# Nanobody mutations against an ArsR family regulator

The target was an ArsR family transcriptional regulator from Desulfosporosinus.

Target sequence: MEEQIISMKSDFFKALAHPTRVRILERLAKNNEEVCVCELIEDLGVEQSNLSQHLSILRKQQIITSTKVGLRVMYRIKYPEVLTILENVQKILAQQFREGEAMMRHLAER

Starting nanobody, numbered sequentially rather than by an antibody scheme: QVQLQESGGGLVQAGDSLRLSCAASGRTDDISTVGWFRQAPGKEREFVAGIFWYTGGTHYADFVKGRFTISRDNVKNTVYLQMNSLKPEDTAVYYCAAILRARRTTRPEDFDYWGQGTQVTVSS

All structures and all gains or losses in binding were computed, and none was checked by experiment.

## Step 1: F52N and T58K

Together, F52N and T58K were expected to reduce affinity sharply relative to the starting design, which remained the baseline. In the binder's CDR2, F52 had rested against target L83, T84 and E87, while T58 formed a hydrogen bond with target A29, backbone to backbone. The variant could not be placed reliably, but losing an aromatic ring against a helix was a plausible cost.

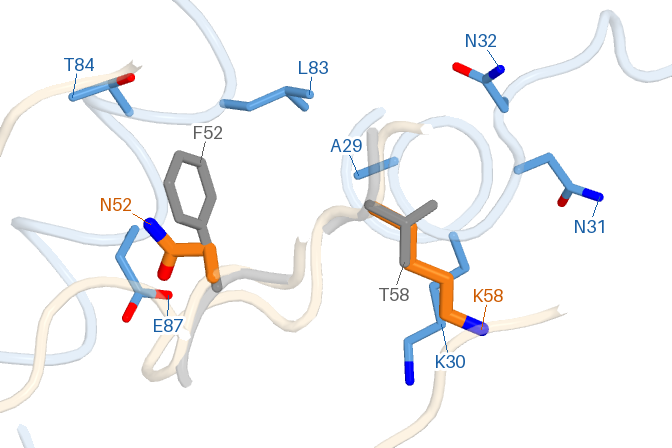
F52N and T58K overlaid on the baseline pose, with old side chains gray, new ones orange and target residues, including A29, L83, T84 and E87, blue. Dashes in these pictures mark polar contacts in a single prediction; the description keeps to bonds found in a majority of the models.

## Step 2: F52Y and G56F

F52Y with G56F was expected to reduce affinity, and neither was kept. Tyrosine added a hydroxyl to the ring beside target L83, while phenylalanine replaced a CDR2 glycine that had only grazed target A29 and K30. Either might have crowded the interface, though no dependable structure emerged to show it.

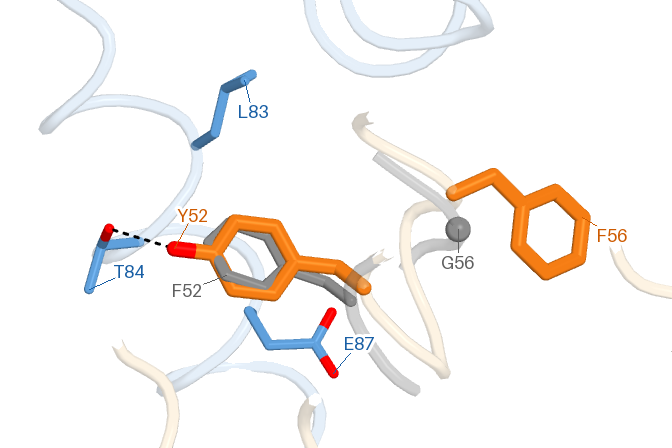
F52Y and G56F with target L83, T84 and E87.

## Step 3: D29W and T55R

A large reduction in affinity was expected from D29W and T55R, so the baseline stood. D29 in CDR1 had formed a salt bridge with target R98, and T55 in CDR2 had nestled among target L86, E87 and Q90, hydrogen bonding to E87. The new binding mode was uncertain, but a long, charged arginine may have fitted poorly in the threonine's place.

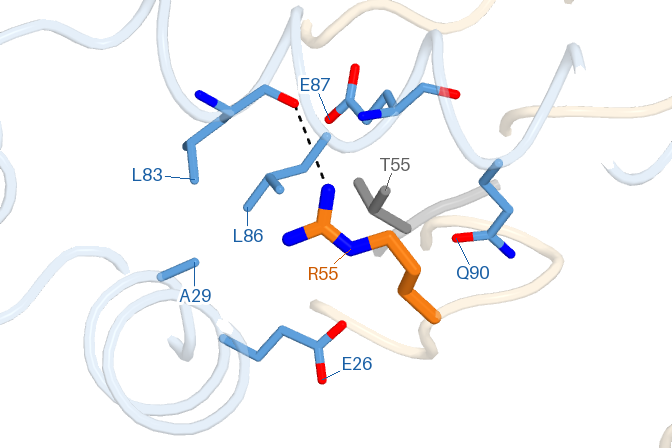
T55R with target E26, L83, L86, E87 and Q90.

## Step 4: S32N and Y54A

S32N and Y54A were expected to reduce affinity greatly and were dropped. S32 in CDR1 had only brushed target E87 and K91, whereas Y54 in CDR2 lay along target E87, Q90, K91 and A94. Alanine could hardly cover that much helix, although without a reliable model of the pair this explanation remained an inference.

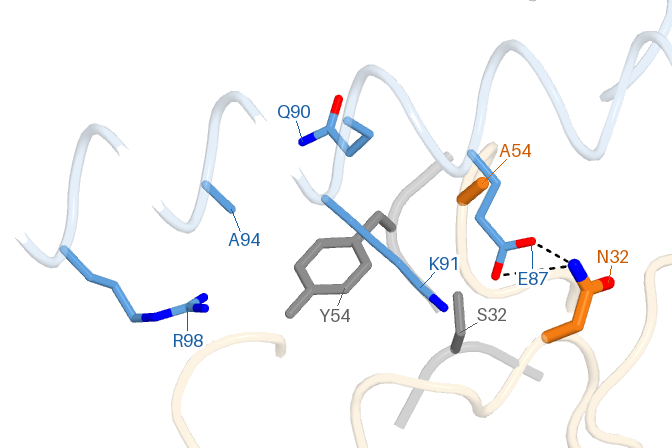
Y54A and S32N with target E87, Q90, K91 and A94.

## Step 5: F52I and T55L

The combination of F52I and T55L was expected to reduce affinity and was set aside. The original binder residues had covered adjoining parts of the target helix from L83 to Q90. Both replacements were hydrophobic, yet no convincing complex resulted, suggesting that shape mattered as well as nonpolar character.

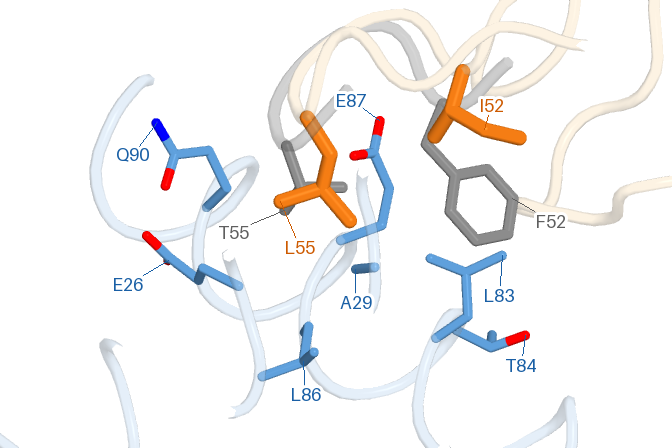
T55L and F52I with target L83, T84, L86, E87 and Q90.

## Step 6: T55Y and G57S

Reduced affinity was expected for T55Y with G57S, leaving the baseline unchanged. Tyrosine put a large ring where threonine had hydrogen bonded to target E87, and serine replaced a CDR2 glycine in marginal contact with target A29. Crowding or altered loop geometry could have contributed, but the variant's placement was unresolved.

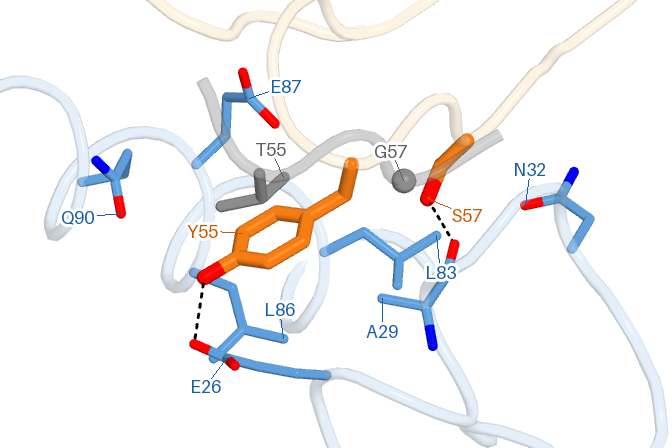
T55Y and G57S with target A29, L86, E87 and Q90.

## Step 7: G57R

On its own, G57R was expected to reduce affinity severely, and it was discarded. The glycine's faint contact with target A29 did not explain so large an effect, and the variant had no trustworthy pose. CDR2 may have needed glycine's small size or backbone freedom here.

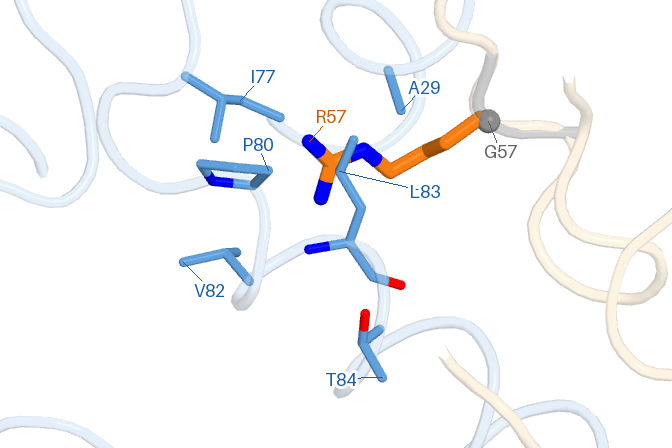
G57R overlaid on the baseline pose, with target A29, I77, P80, V82 and L83.

## Step 8: F52R and T55S

F52R and T55S were expected to reduce affinity substantially and were not retained. Arginine brought charge to the position facing target L83, while serine kept threonine's hydroxyl but lacked its methyl group. Both plausibly weakened nonpolar contact with the helix, though the new contacts could not be established.

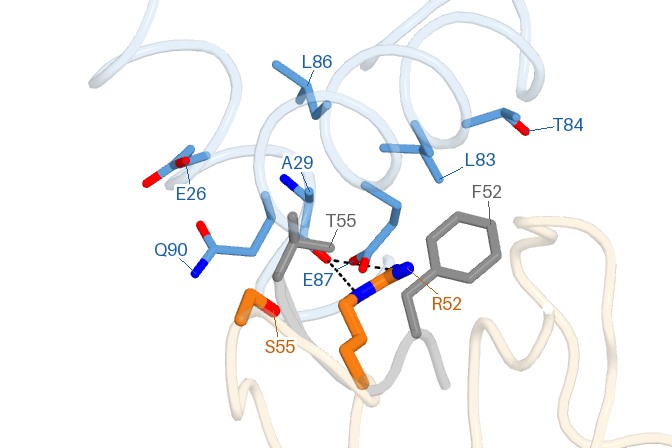
T55S and F52R with target L83, T84, L86, E87 and Q90.

## Step 9: S32K and Y54I

For S32K with Y54I, the expected reduction in affinity was large, and the baseline held. Lysine added length and positive charge near target K91, and isoleucine lacked the flat ring that had stretched toward target A94. With no credible bound structure, the two possible costs could not be separated.

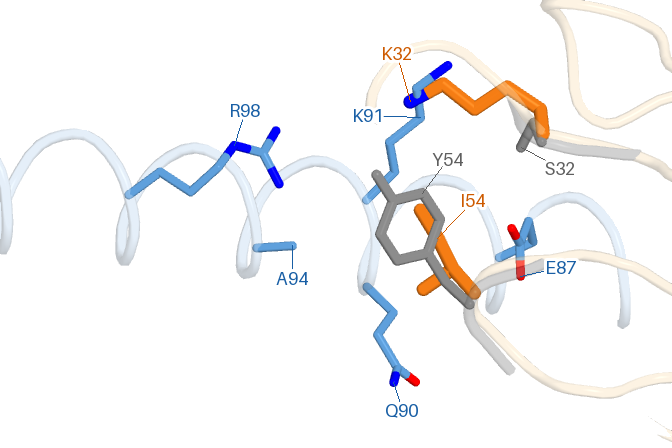
Y54I and S32K overlaid on the baseline pose, with target E87, Q90, K91 and A94.

## Step 10: F52N and A102E

F52N paired with A102E was expected to reduce affinity steeply, so both were left behind. A102 in CDR3 had sat against target E87, where a glutamate risked charge repulsion. The variant's orientation was uncertain, however, and loss of the binder's F52 ring might have sufficed.

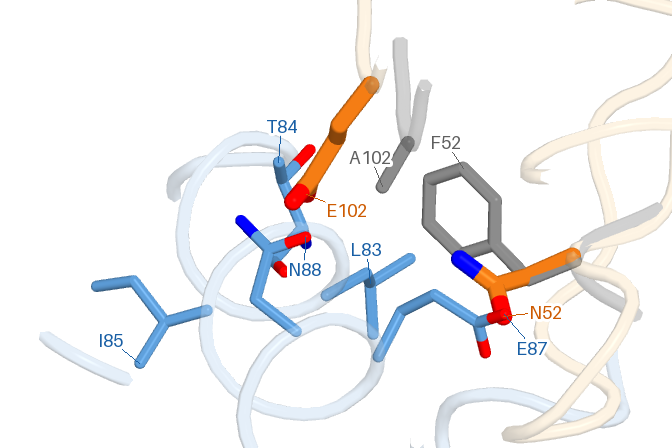
A102E and F52N overlaid on the baseline pose, with target L83, T84, E87 and N88.

## Step 11: R104Y

R104Y was expected to enhance affinity and became part of the baseline. The CDR3 arginine had contacted target P80, while tyrosine reached both P80 and L83, nonpolar residues that probably suited a ring better than a charged group. Elsewhere, binder T58 gained a hydrogen bond to the backbone of target K30, and framework Y60 gained a backbone hydrogen bond with target N32.

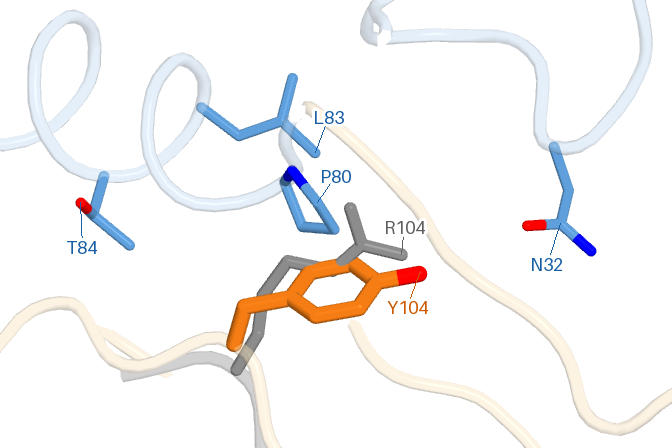
R104Y with target N32, P80, L83 and T84.

## Step 12: S32D

S32D was expected to reduce affinity relative to the R104Y baseline and was not adopted. In that baseline, the serine hydrogen bonded to target K91. Aspartate formed a salt bridge with this lysine, but it also pressed against the negatively charged target E87, and binder D30 lost its backbone hydrogen bond with target K91. Those costs apparently outweighed the new charge pair.

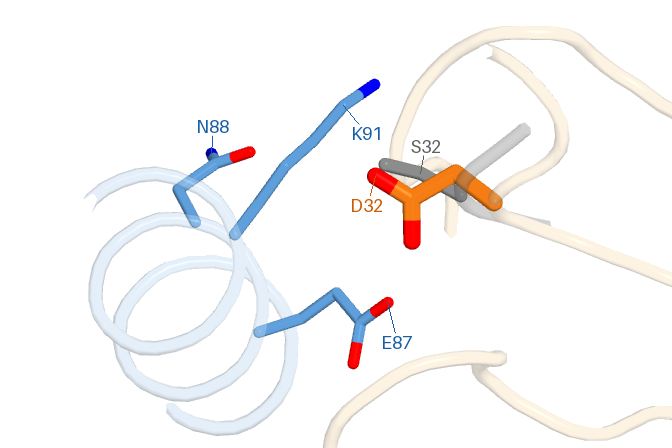
S32D with target E87, N88 and K91.

## Step 13: F52G and Y104L

Affinity was expected to be greatly reduced by F52G and Y104L, and neither was carried forward. The pair removed both binder rings lying against target L83, leaving no side chain at position 52. No reliable complex was obtained, consistent with a need to cover this patch.

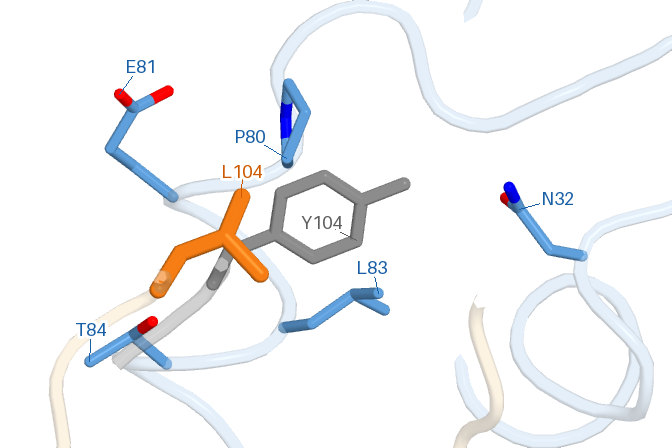
Y104L with target N32, P80, L83 and T84.

## Step 14: S32W

The single mutation S32W was expected to reduce affinity sharply, so serine stayed. Tryptophan removed the hydroxyl that had bonded to target K91 and was probably too bulky for the space beside target E87. The modelled arrangement was too uncertain to confirm a clash.

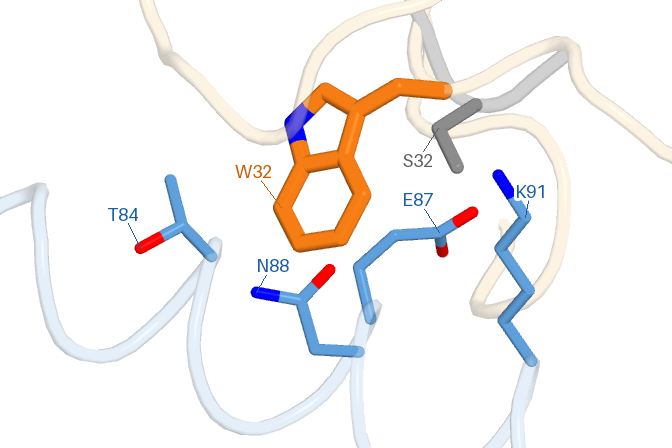
S32W overlaid on the baseline pose, with target T84, E87, N88 and K91.

## Step 15: L100V

L100V in CDR3 was expected to reduce affinity and was dropped. Leucine and valine made the same backbone hydrogen bond with target K91, so the contacts did not explain the difference.

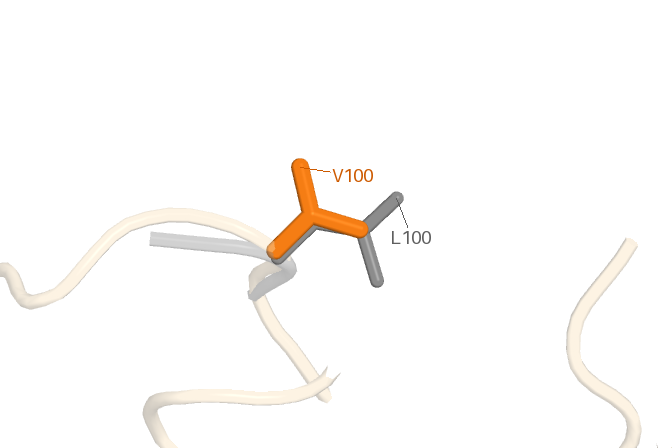
L100V, with no target residue near enough to be drawn.

## Step 16: T55I and T58M

Enhanced affinity was expected from T55I and T58M, and both joined R104Y in the baseline. Isoleucine gave up threonine's side-chain hydrogen bond to target E87 but kept the backbone one. It still lay against target L86, E87 and Q90, and now reached E26 and L83 as well.

Methionine preserved the backbone pairing with target A29 and leaned on target K30 in place of hydrogen bonding to its backbone. Binder Y104 lost contact with target L83. Broader nonpolar contact seemed to repay these losses, although neither mutation could be credited alone.

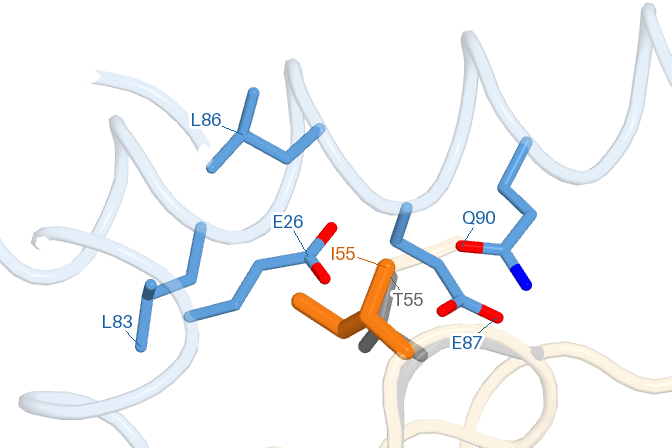
T55I with target E26, L83, L86, E87 and Q90.

## Step 17: I55L and Y104E

I55L with Y104E was expected to reduce affinity severely, leaving the baseline as it was. Leucine shifted the branch point of a side chain fitted against target L83 and L86, while glutamate put a charge where a ring had met target P80. Either could have been harmful, and no well-defined pose was available to distinguish them.

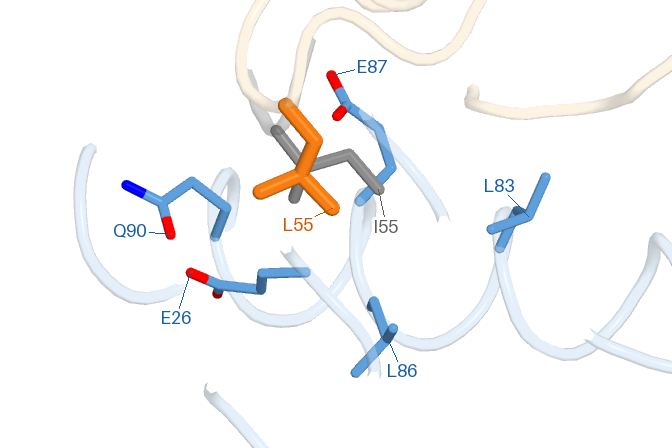
I55L with target E26, L83, L86, E87 and Q90.

## Step 18: Y54T

Y54T was expected to reduce affinity greatly, and tyrosine was retained. Threonine still touched target E87 and Q90 and added a side-chain hydrogen bond to E87, but it lost contact with target K91 and A94 and the backbone hydrogen bond with Q90.

Binder W53 also lost its backbone hydrogen bond with target E87. Binder D29 gained one with target K91 but parted from target R98, breaking their salt bridge. The tyrosine ring thus appeared both to cover the helix and to help seat the neighboring binder residues.

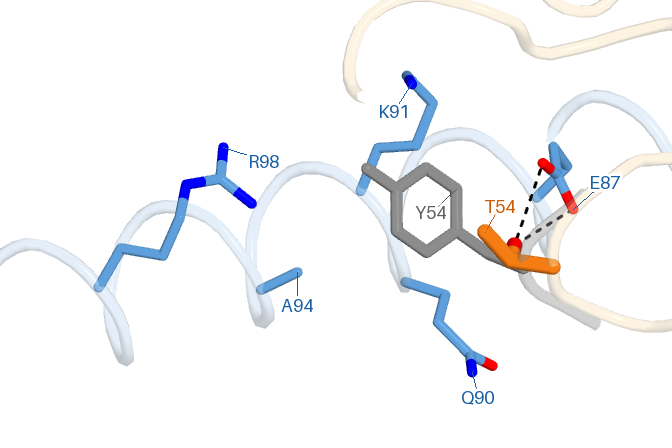
Y54T with target E87, Q90, K91, A94 and R98.

## Step 19: D29Q and R103L

D29Q and R103L were expected to enhance affinity, and both entered the baseline. Glutamine stayed against target R98 without the salt bridge, while in CDR3 leucine only skimmed target T84, as arginine had. These contacts did not account for the gain, and neither mutation was tried separately.

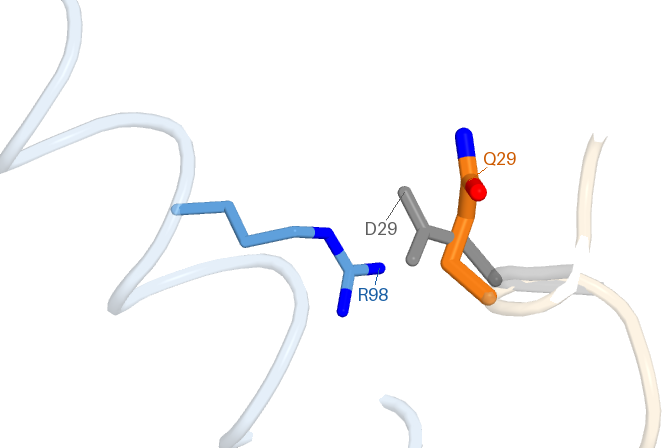
D29Q with target R98.

## D29Q, T55I, T58M, R103L and R104Y combined

The best design overall carried these five mutations, which together were expected to enhance affinity greatly over the starting nanobody. Its interface was modelled with confidence, although framework R72 lay near the like-charged target K30.

Final sequence: QVQLQESGGGLVQAGDSLRLSCAASGRTQDISTVGWFRQAPGKEREFVAGIFWYIGGMHYADFVKGRFTISRDNVKNTVYLQMNSLKPEDTAVYYCAAILRALYTTRPEDFDYWGQGTQVTVSS

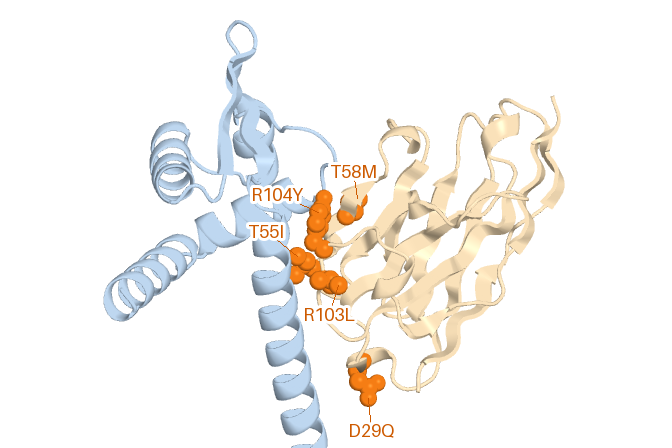
The whole final complex, with the target pale blue, the binder pale orange and side chains that differ from the start as orange spheres.

## What this target wanted from a binder

The predictions favored a CDR2 fitted closely to the target's helical surface from L83 to A94. Binder Y54 had the clearest support for an aromatic side chain. F52 also seemed worth keeping, since every replacement fared worse, though always alongside another mutation. Isoleucine at binder position 55 and methionine at 58 were favored as a pair, extending side-chain contact to target E26, K30 and L83 while preserving the backbone bonds with A29 and E87.

Around that core, the predictions preferred tyrosine at binder position 104 against target P80, leucine at 100, a small serine at 32 and glycine at 57. The salt bridge to target R98 was dispensable when D29Q came with R103L.

The changes to avoid were removing the rings at binder positions 52 and 54, adding bulk at 32 or 57, and placing negative charge beside target E87, even when it offered a salt bridge to target K91.